Tuning a minibinder against an acyl-CoA thioester hydrolase

The target is the acyl-CoA thioester hydrolase from Antricoccus suffuscus: MVGEAVVEESSVRETYIHPVHLRWSDEDRNGHVNNSKFMTYTEDARIAWLGVMRAQTGAGPGSEGVILASLHCEYKAQVHFAHTKELEVLNTVRRIGSSSVELHQTVQVPGAEVVADLITVLVSFDYDAGRAAPWGDEQRAWLGKYVEGVGDAAAV

The starting binder is: QPFSFYIEGKNGKLRLEADLPKDEFAKRLGIKASELKKEGDVYYYEKPKSDPDSVKEFNALVAKLLNPQ

Computed backbone of the complex, before any changes:
């Protein structure tokens, strides 16, 4: 008798949703959102998401930080400013390492088309020691709430 | 037309790859095509990191890639 995915079904899998309200200054001359602004939106979403982690895990201010190790981006579509004033960035987790997290970010029009997909690797970093530091137990548990998909947890 | 790019900070260097034609990639970055390196079928641009916190350098390099138009 193989134990199976009951744990996955009972686990709350979360998607962090960061709303973006477009500003008139984000529009280019042709009525599209400037492509470089998606880096700003996704960075803001990462910062906000990590801020929630700090608040919910009880971690206070300290020398600990998070650095951006790598970023892969697929641009899929332009955003027409006249059609929407709102975007959202969705954060989920692909993988959690000892000191790293592989973050999946999707930029989309709410309930509609995906504009960009990003895979971002963040590293927990001890600035005093000048090196990567393991996630704390509460941080790992918090990040685990956002892990994508049954496949990662229910490998057959 | 969709395209993709990859940027990393590793071993004291920033490395940017993009699935763009060599000349277009160089043009977006404002560099000579000869400054791009090649590994297999992938062209990339590489420079030393000037700061341990590479976020500003990531953003600056990516902005050049994304904002030629």
């Amino acid at each position: 008798m193989v134990g199976e995915a009951v744990v996955e079904e009972s686990s709350v899998r979360e998607t962090y949703i960061h709303p973006v309200h477009l500003r008139w200054s984000d529009e280019d001359r042709n009525g599209h959102v400037n492509n470089s602004k998606f880096m700003t939106y996704t960075e803001d979403a990462r910062i906000a998401w990590l801020g929630v982690m700090r608040a919910q895990t009880g971690a206070g201010p300290g020398s600990e930080g998070v650095i951006l190790a790598s970023l892969h981006c697929e641009y899929k579509a332009q955003v027409h400013f006249a059609h929407t004033k709102e975007l959202e960035v969705l954060n989920t987790v692909r993988r959690i390492g000892s000191s790293s997290v592989e973050l999946h970010q999707t930029v989309q029009v709410p309930g509609a088309e995906v504009v960009a997909d990003l895979i971002t690797v963040l590293v927990s970093f001890d600035y005093d020691a000048g090196r990567a530091a393991p996630w704390g137990d509460e941080q790992r548990a918090w990040l685990g709430k956002y892990v994508e998909g049954v496949g990662d947890a229910a490998a057959v | 037309q969709p395209f993709s790019f990859y940027i990393e900070g590793k071993n004291g260097k920033l490395r940017l790859e993009a699935d763009l034609p060599k000349d277009e990639f160089a043009k977006r970055l404002g560099i000579k095509a000869s400054e791009l390196k090649k590994e297999g079928d992938v062209y990339y641009y590489e420079k030393p990191k000037s700061d341990p916190d590479s976020v500003k350098e990531f953003n600056a390099l990516v902005a050049k890639l994304l904002n030629p138009q």

All structures and binding effects here are model predictions, so experiments might show something different.

Does F58→I, in the binder's second helix, leave binding better or worse than in the starting design? Neither; predicted binding is about equal. F58 rests on the target's L68, A69 and S70, whereas the smaller isoleucine makes no lasting contact. New contacts elsewhere, including binder F3 against target Y75 and binder Y6 against target L71, may compensate. The starting design remains the template, the best design so far, on which the next variant is built.

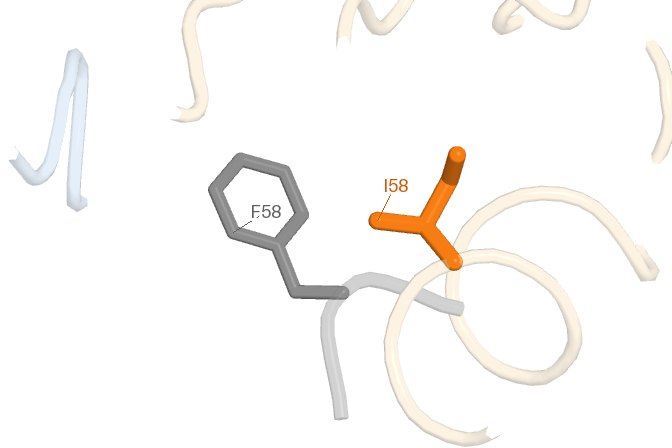
F58→I, with the old binder laid onto the new pose, the old side chain gray and the new one orange; target residues, blue in these close-ups, are too distant to be drawn here. Only one of the repeated predictions is pictured each time, with dashes for its possible hydrogen bonds; the text goes by what most predictions agree on, which may be fewer bonds.

Is F5→V with S54→D bad news for binding? Yes, predicted binding suffers greatly. F5, in the binder's first strand, forms a backbone hydrogen bond with the target's C73 and lays its ring against M39, L71, C73 and Y75. S54, in a binder loop, only grazes target L68. The variant cannot be placed on the target with confidence, so its contacts are unknown. Valine is plausibly too short to fill the ring's space, though the aspartate may share the blame.

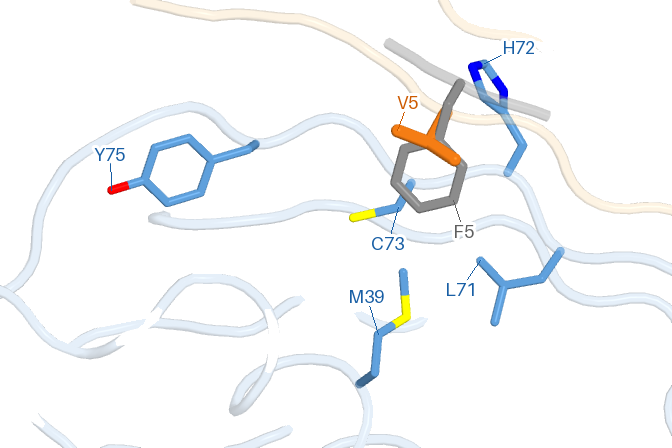
F5→V with the target's M39, L71, H72, C73 and Y75.

Is the variant with F5→K and E8→T an improvement or a regression? A large predicted regression, again without a reliable pose. Lysine would bring a charge into the largely nonpolar site of F5, where burying it should be costly. Threonine replaces a glutamate that lies against target S70 farther along the strand, and the two effects cannot be separated.

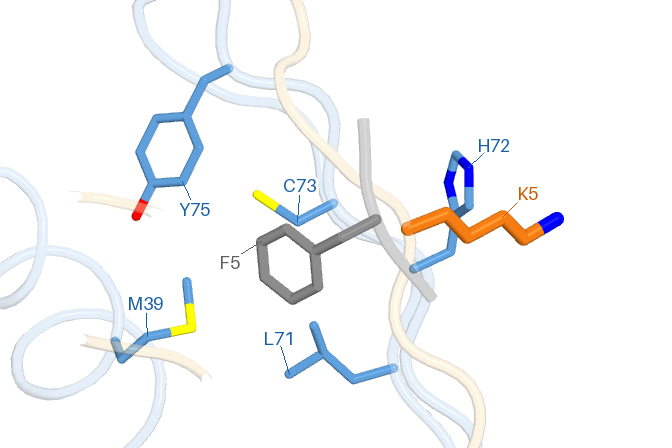
F5→K, with the variant laid onto the earlier design's pose, beside the target's M39, L71, H72, C73 and Y75.

Does I7→K with N59→M enhance affinity, reduce it or leave it alone? It sharply reduces predicted affinity. I7, in the first strand, pairs its backbone with target L71 and also packs against that residue, while N59, in the second helix, hardly reaches target E43. No dependable pose emerges. A charge beside the nonpolar L71 is the likelier cause, although the methionine is not tested separately.

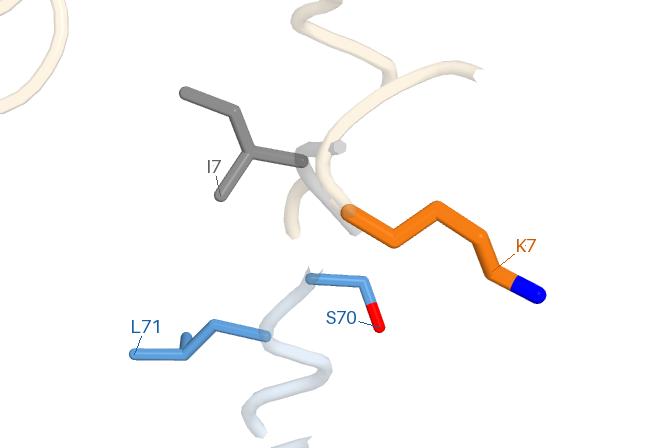
I7→K, with the variant laid onto the earlier design's pose, beside the target's S70 and L71.

Might the variant with Q1→S and V55→T be expected to bind more poorly? No; it should bind better. Neither residue at the binder's first position holds a steady contact. In the second helix, V55 only brushes the target's E43 and L68, whereas threonine settles against E43, perhaps because its hydroxyl suits an acidic neighbour. Binder F3, P52 and D53 also gain packing on target Y75, F125 and I67, respectively. Both replacements pass into the new template.

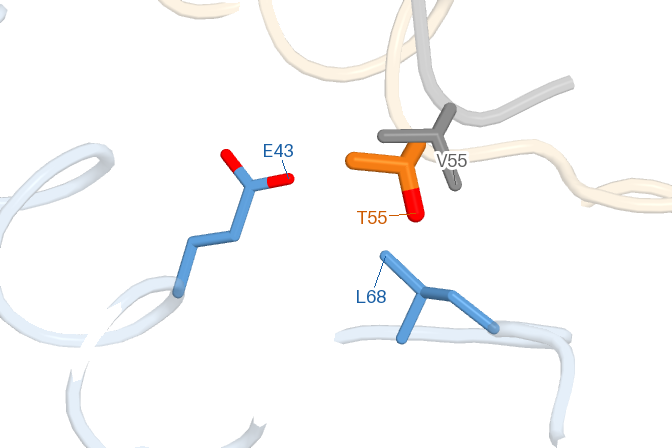
V55→T with the target's E43 and L68.

How does S4→L with P52→D change affinity? It probably lowers it a great deal. Leucine lies against target E74 as the strand's serine does, but offers that acid no polar partner. In the loop, aspartate gives up proline's packing on target F125, a ring better suited to nonpolar company. Binder D53 and S54 lose their hydrogen bonds to the target's L68 backbone, and F5 slips off M39, suggesting a disturbance beyond the replaced residues.

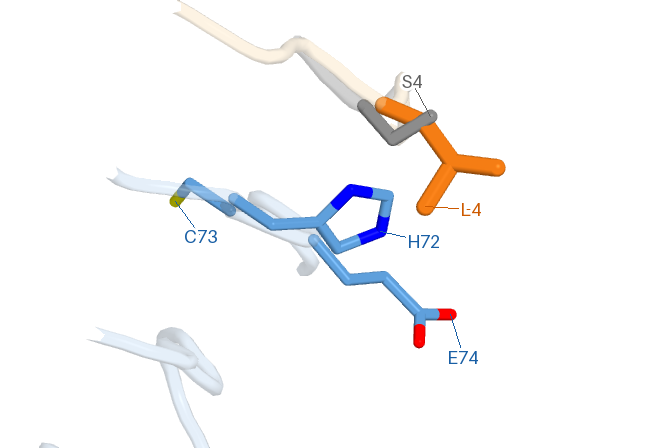
S4→L with the target's H72, C73 and E74.

Does E8→L with P52→I leave binding better or worse than in the template? Neither; the predictions are about level. Leucine only skims the target's A69 and S70, where glutamate packs on S70. Isoleucine keeps the loop's contact with target F125 and adds I67, a reasonable match of nonpolar groups. However, binder F5, I7 and D53 lose packing on target M39, L71 and I67, respectively, so gains and losses may cancel. The template is unchanged.

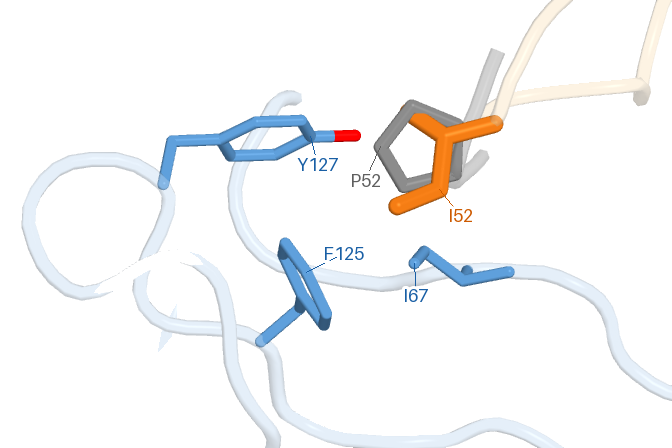
P52→I with the target's I67, F125 and Y127.

Does F5→Y with Y6→Q spell trouble for binding? Yes, predicted binding falls steeply. Tyrosine at position 5 keeps the backbone bond to target C73 and touches Y75, but loses M39. Next door, Y6 spans the target's S70 and H72, while glutamine reaches only H72. The loop's hydrogen bonds to target L68 disappear too. An ill-fitting hydroxyl at 5, the missing ring at 6, or both could be responsible.

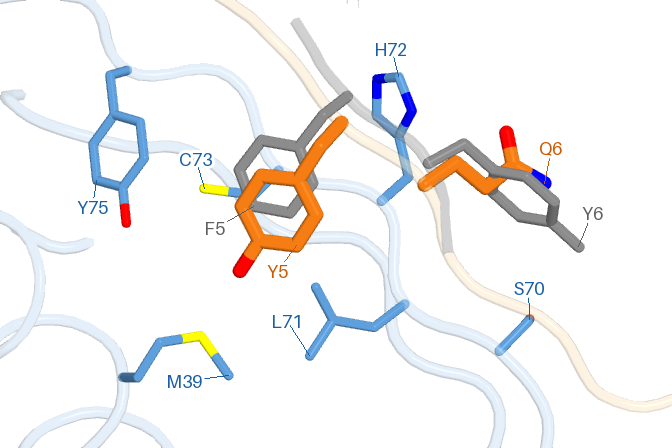
F5→Y and Y6→Q with the target's M39, S70, L71, H72, C73 and Y75.

Is I7→L an improvement or a regression? Neither; it is predicted to perform on par. Leucine keeps the backbone hydrogen bond with target L71 but loses the side-chain packing. This suggests that backbone pairing matters more here than the exact shape of a nonpolar side chain. The template keeps isoleucine.

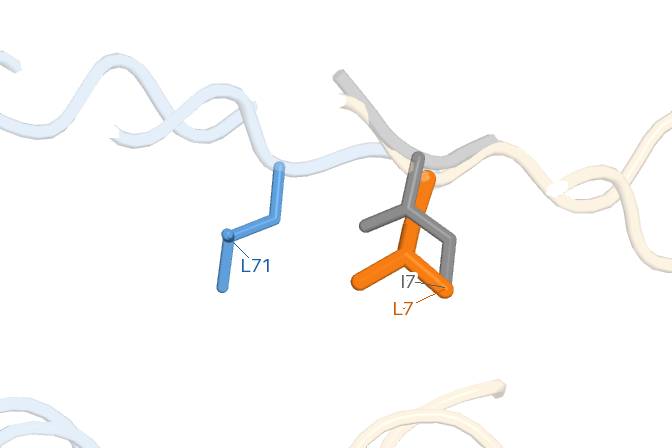
I7→L with the target's L71.

Would V62→I count as affinity-enhancing, affinity-reducing or neutral? Affinity-enhancing, by prediction. Both side chains reach from the second helix to target M39, and isoleucine's extra carbon may fit more snugly against the flexible methionine. Binder L66 gains packing on target S36, and binder D53 gains a hydrogen bond to Y127, while D53 and S54 release the target's L68 backbone. This lone replacement earns the credit and enters the template.

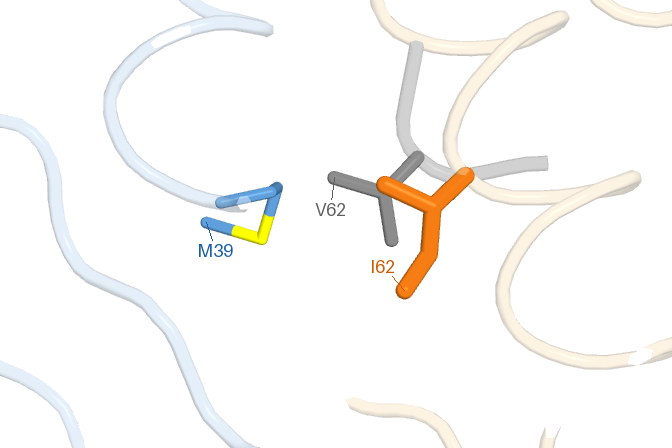
V62→I with the target's M39.

Should F5→Y with N59→E be expected to weaken binding? Yes, much poorer binding is expected. This time tyrosine keeps all the partners of F5, but glutamate puts a negative charge near the target's E43, which asparagine barely approaches. Binder F3 loses its backbone bond and packing with target Y75, and binder N67 loses its hydrogen bond to S36. Charge repulsion is a plausible cause, yet both variants with Y5 fare badly, so the hydroxyl remains suspect.

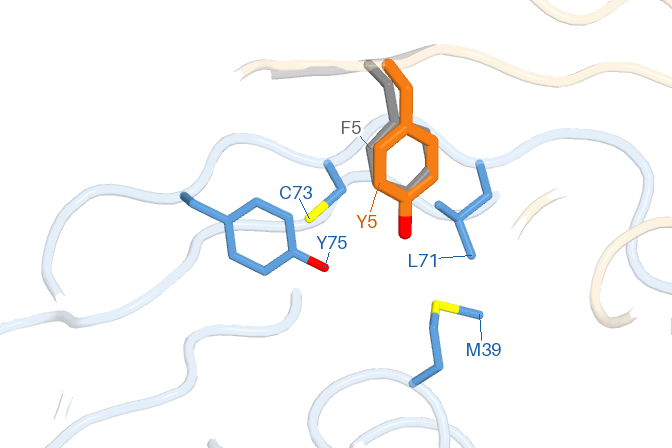
F5→Y with the target's M39, L71, C73 and Y75.

What does S4→W do to affinity? It probably lowers it. Tryptophan keeps serine's contact with target E74 and extends to H72, while binder N67 loses its hydrogen bond to S36. Touching more of the target does not help here, and the contacts do not fully explain why. Together with the earlier leucine variant, this hints that a bulky nonpolar group suits this polar spot poorly.

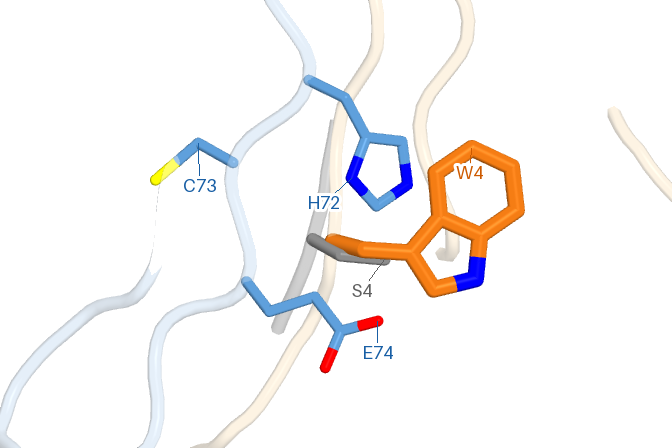
S4→W with the target's H72, C73 and E74.

Is binding better or worse with F3→Y and N67→E? Neither; it is modelled as about equal. In the binder's opening loop, tyrosine keeps the backbone bond to target Y75 but loses the ring packing. Near the other end, glutamate abandons asparagine's hydrogen bonds to the target's N34 and S36. These side-chain contacts appear dispensable, and the template stays as it is.

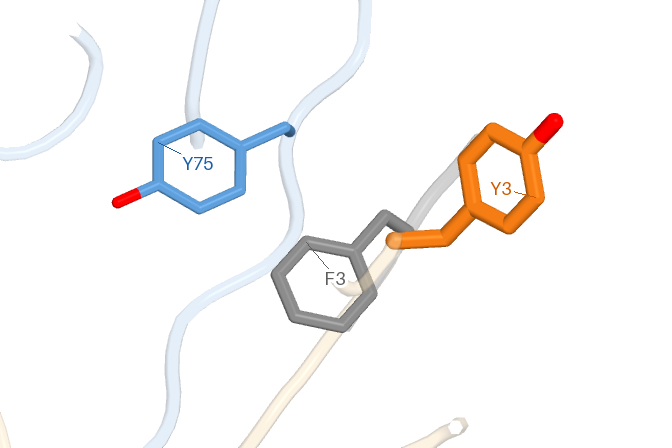
F3→Y with the target's Y75.

Is Y6→E with L66→V bad for binding? Yes, predicted binding drops. Y6 covers the target's S70, L71 and H72, whereas glutamate touches only H72. Valine, in the second helix, retains leucine's contacts with target N35, S36 and Y75. The contacts therefore point toward the lost ring, as they may with Q6, although a looser fit by valine cannot be excluded.

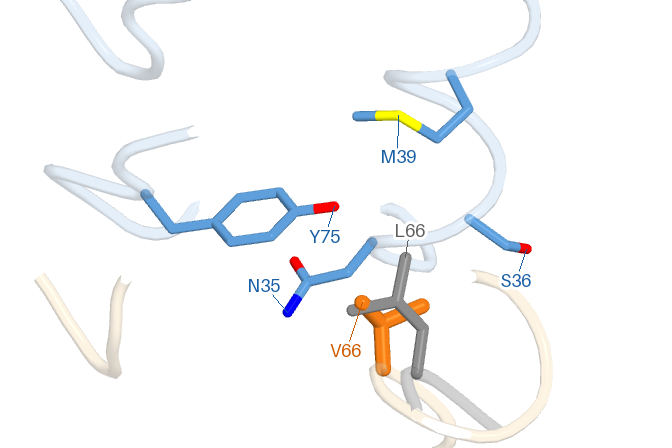
L66→V with the target's N35, S36, M39 and Y75.

Does F3→Y with T55→N mark an improvement or a regression? A predicted improvement. Y3 again keeps only the backbone bond to target Y75. T55 by now scarcely touches target L68, whereas asparagine hydrogen-bonds to the backbone of the target's V66 and L68 and packs against I67 and L68. Its amide is well suited to the free backbone groups of a strand edge. Binder D53 shifts from target I67 toward F125, and F58 from A69 to L71. N55 looks the likelier contributor, since Y3 brought no gain earlier, but it is never tried alone. Both join the template.

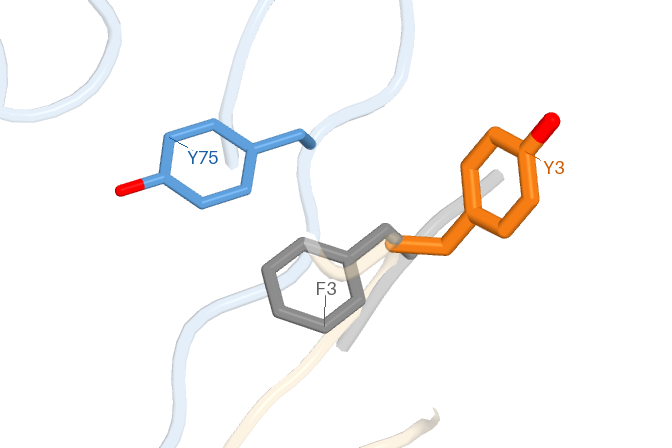
F3→Y with the target's Y75.

Is F5→Q with N67→L affinity-enhancing, affinity-reducing or neutral? Strongly affinity-reducing in the prediction, with no trustworthy pose. Glutamine offers a polar amide to the site that F5 fills among target M39, L71, C73 and Y75. Leucine cannot make asparagine's side-chain hydrogen bond to target S36, but that bond was lost harmlessly in the E67 variant, so position 5 is the stronger suspect.

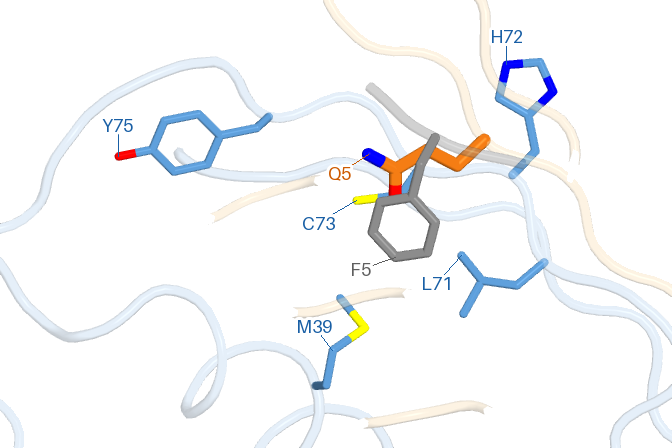
F5→Q with the target's M39, L71, H72, C73 and Y75.

Might P52→I with F58→Y be expected to bind more poorly? Yes, weaker binding is expected. Proline now barely meets target I67, and isoleucine finds no steady partner. Y58 hydrogen-bonds to the backbone of the target's L68 and A69 and packs on both, but gives up phenylalanine's contacts with S70 and L71. Binder N55 loses packing on L68, and binder L66 trades target M39 for Y75. The new hydrogen bonds may come at the price of a shifted helix, though I52 could also contribute.

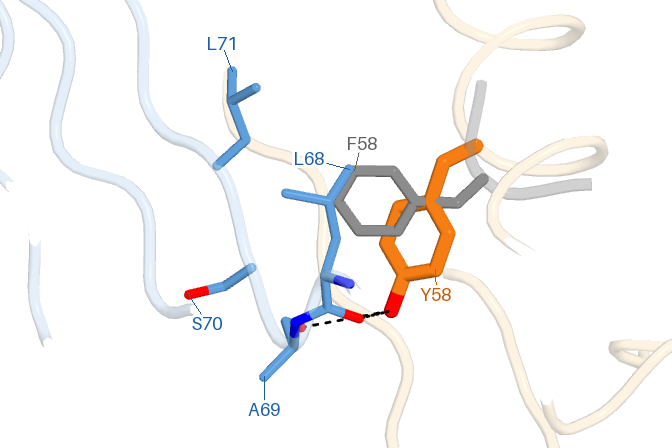
F58→Y with the target's L68, A69, S70 and L71.

The best design overall carries Q1→S, F3→Y, V55→N (by way of threonine) and V62→I. It has a confidently modelled interface and is predicted to bind far better than the start: SPYSFYIEGKNGKLRLEADLPKDEFAKRLGIKASELKKEGDVYYYEKPKSDPDSNKEFNALIAKLLNPQ

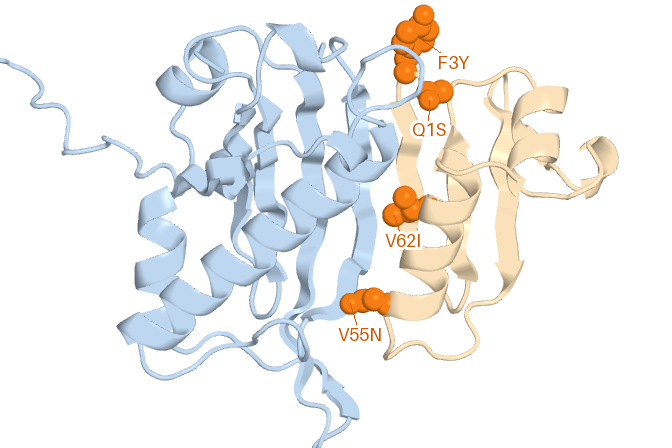
The whole final complex, with the target pale blue, the binder pale orange and the side chains that differ from the start as orange spheres.

For this target, the predictions favor a binder strand that pairs with the target's strand edge, with binder positions 3, 5, 7 and 9 bonding to the backbone of Y75, C73, L71 and A69. They favor phenylalanine at 5, among target M39, L71, C73 and Y75: every variant that replaces it does far worse, though each carries a second change. Around it, they favor a small polar residue at 4, tyrosine at 6, and isoleucine or leucine at 7.

In the binder's second helix, the predictions favor isoleucine at 62 against target M39 and, less certainly, asparagine at 55 to bond with the backbone of target V66 and L68. Phenylalanine at 58 and leucine at 66 are worth keeping, although isoleucine is tolerated at 58. The side chains at binder positions 3, 8 and 67 appear more forgiving. Bulk at 4 is best avoided, as, on the evidence of paired replacements, are charges at 5 or 7, loss of the ring at 6, a hydroxyl on the ring at 5 or 58, and acids at 52 or 59, near the target's F125 and E43.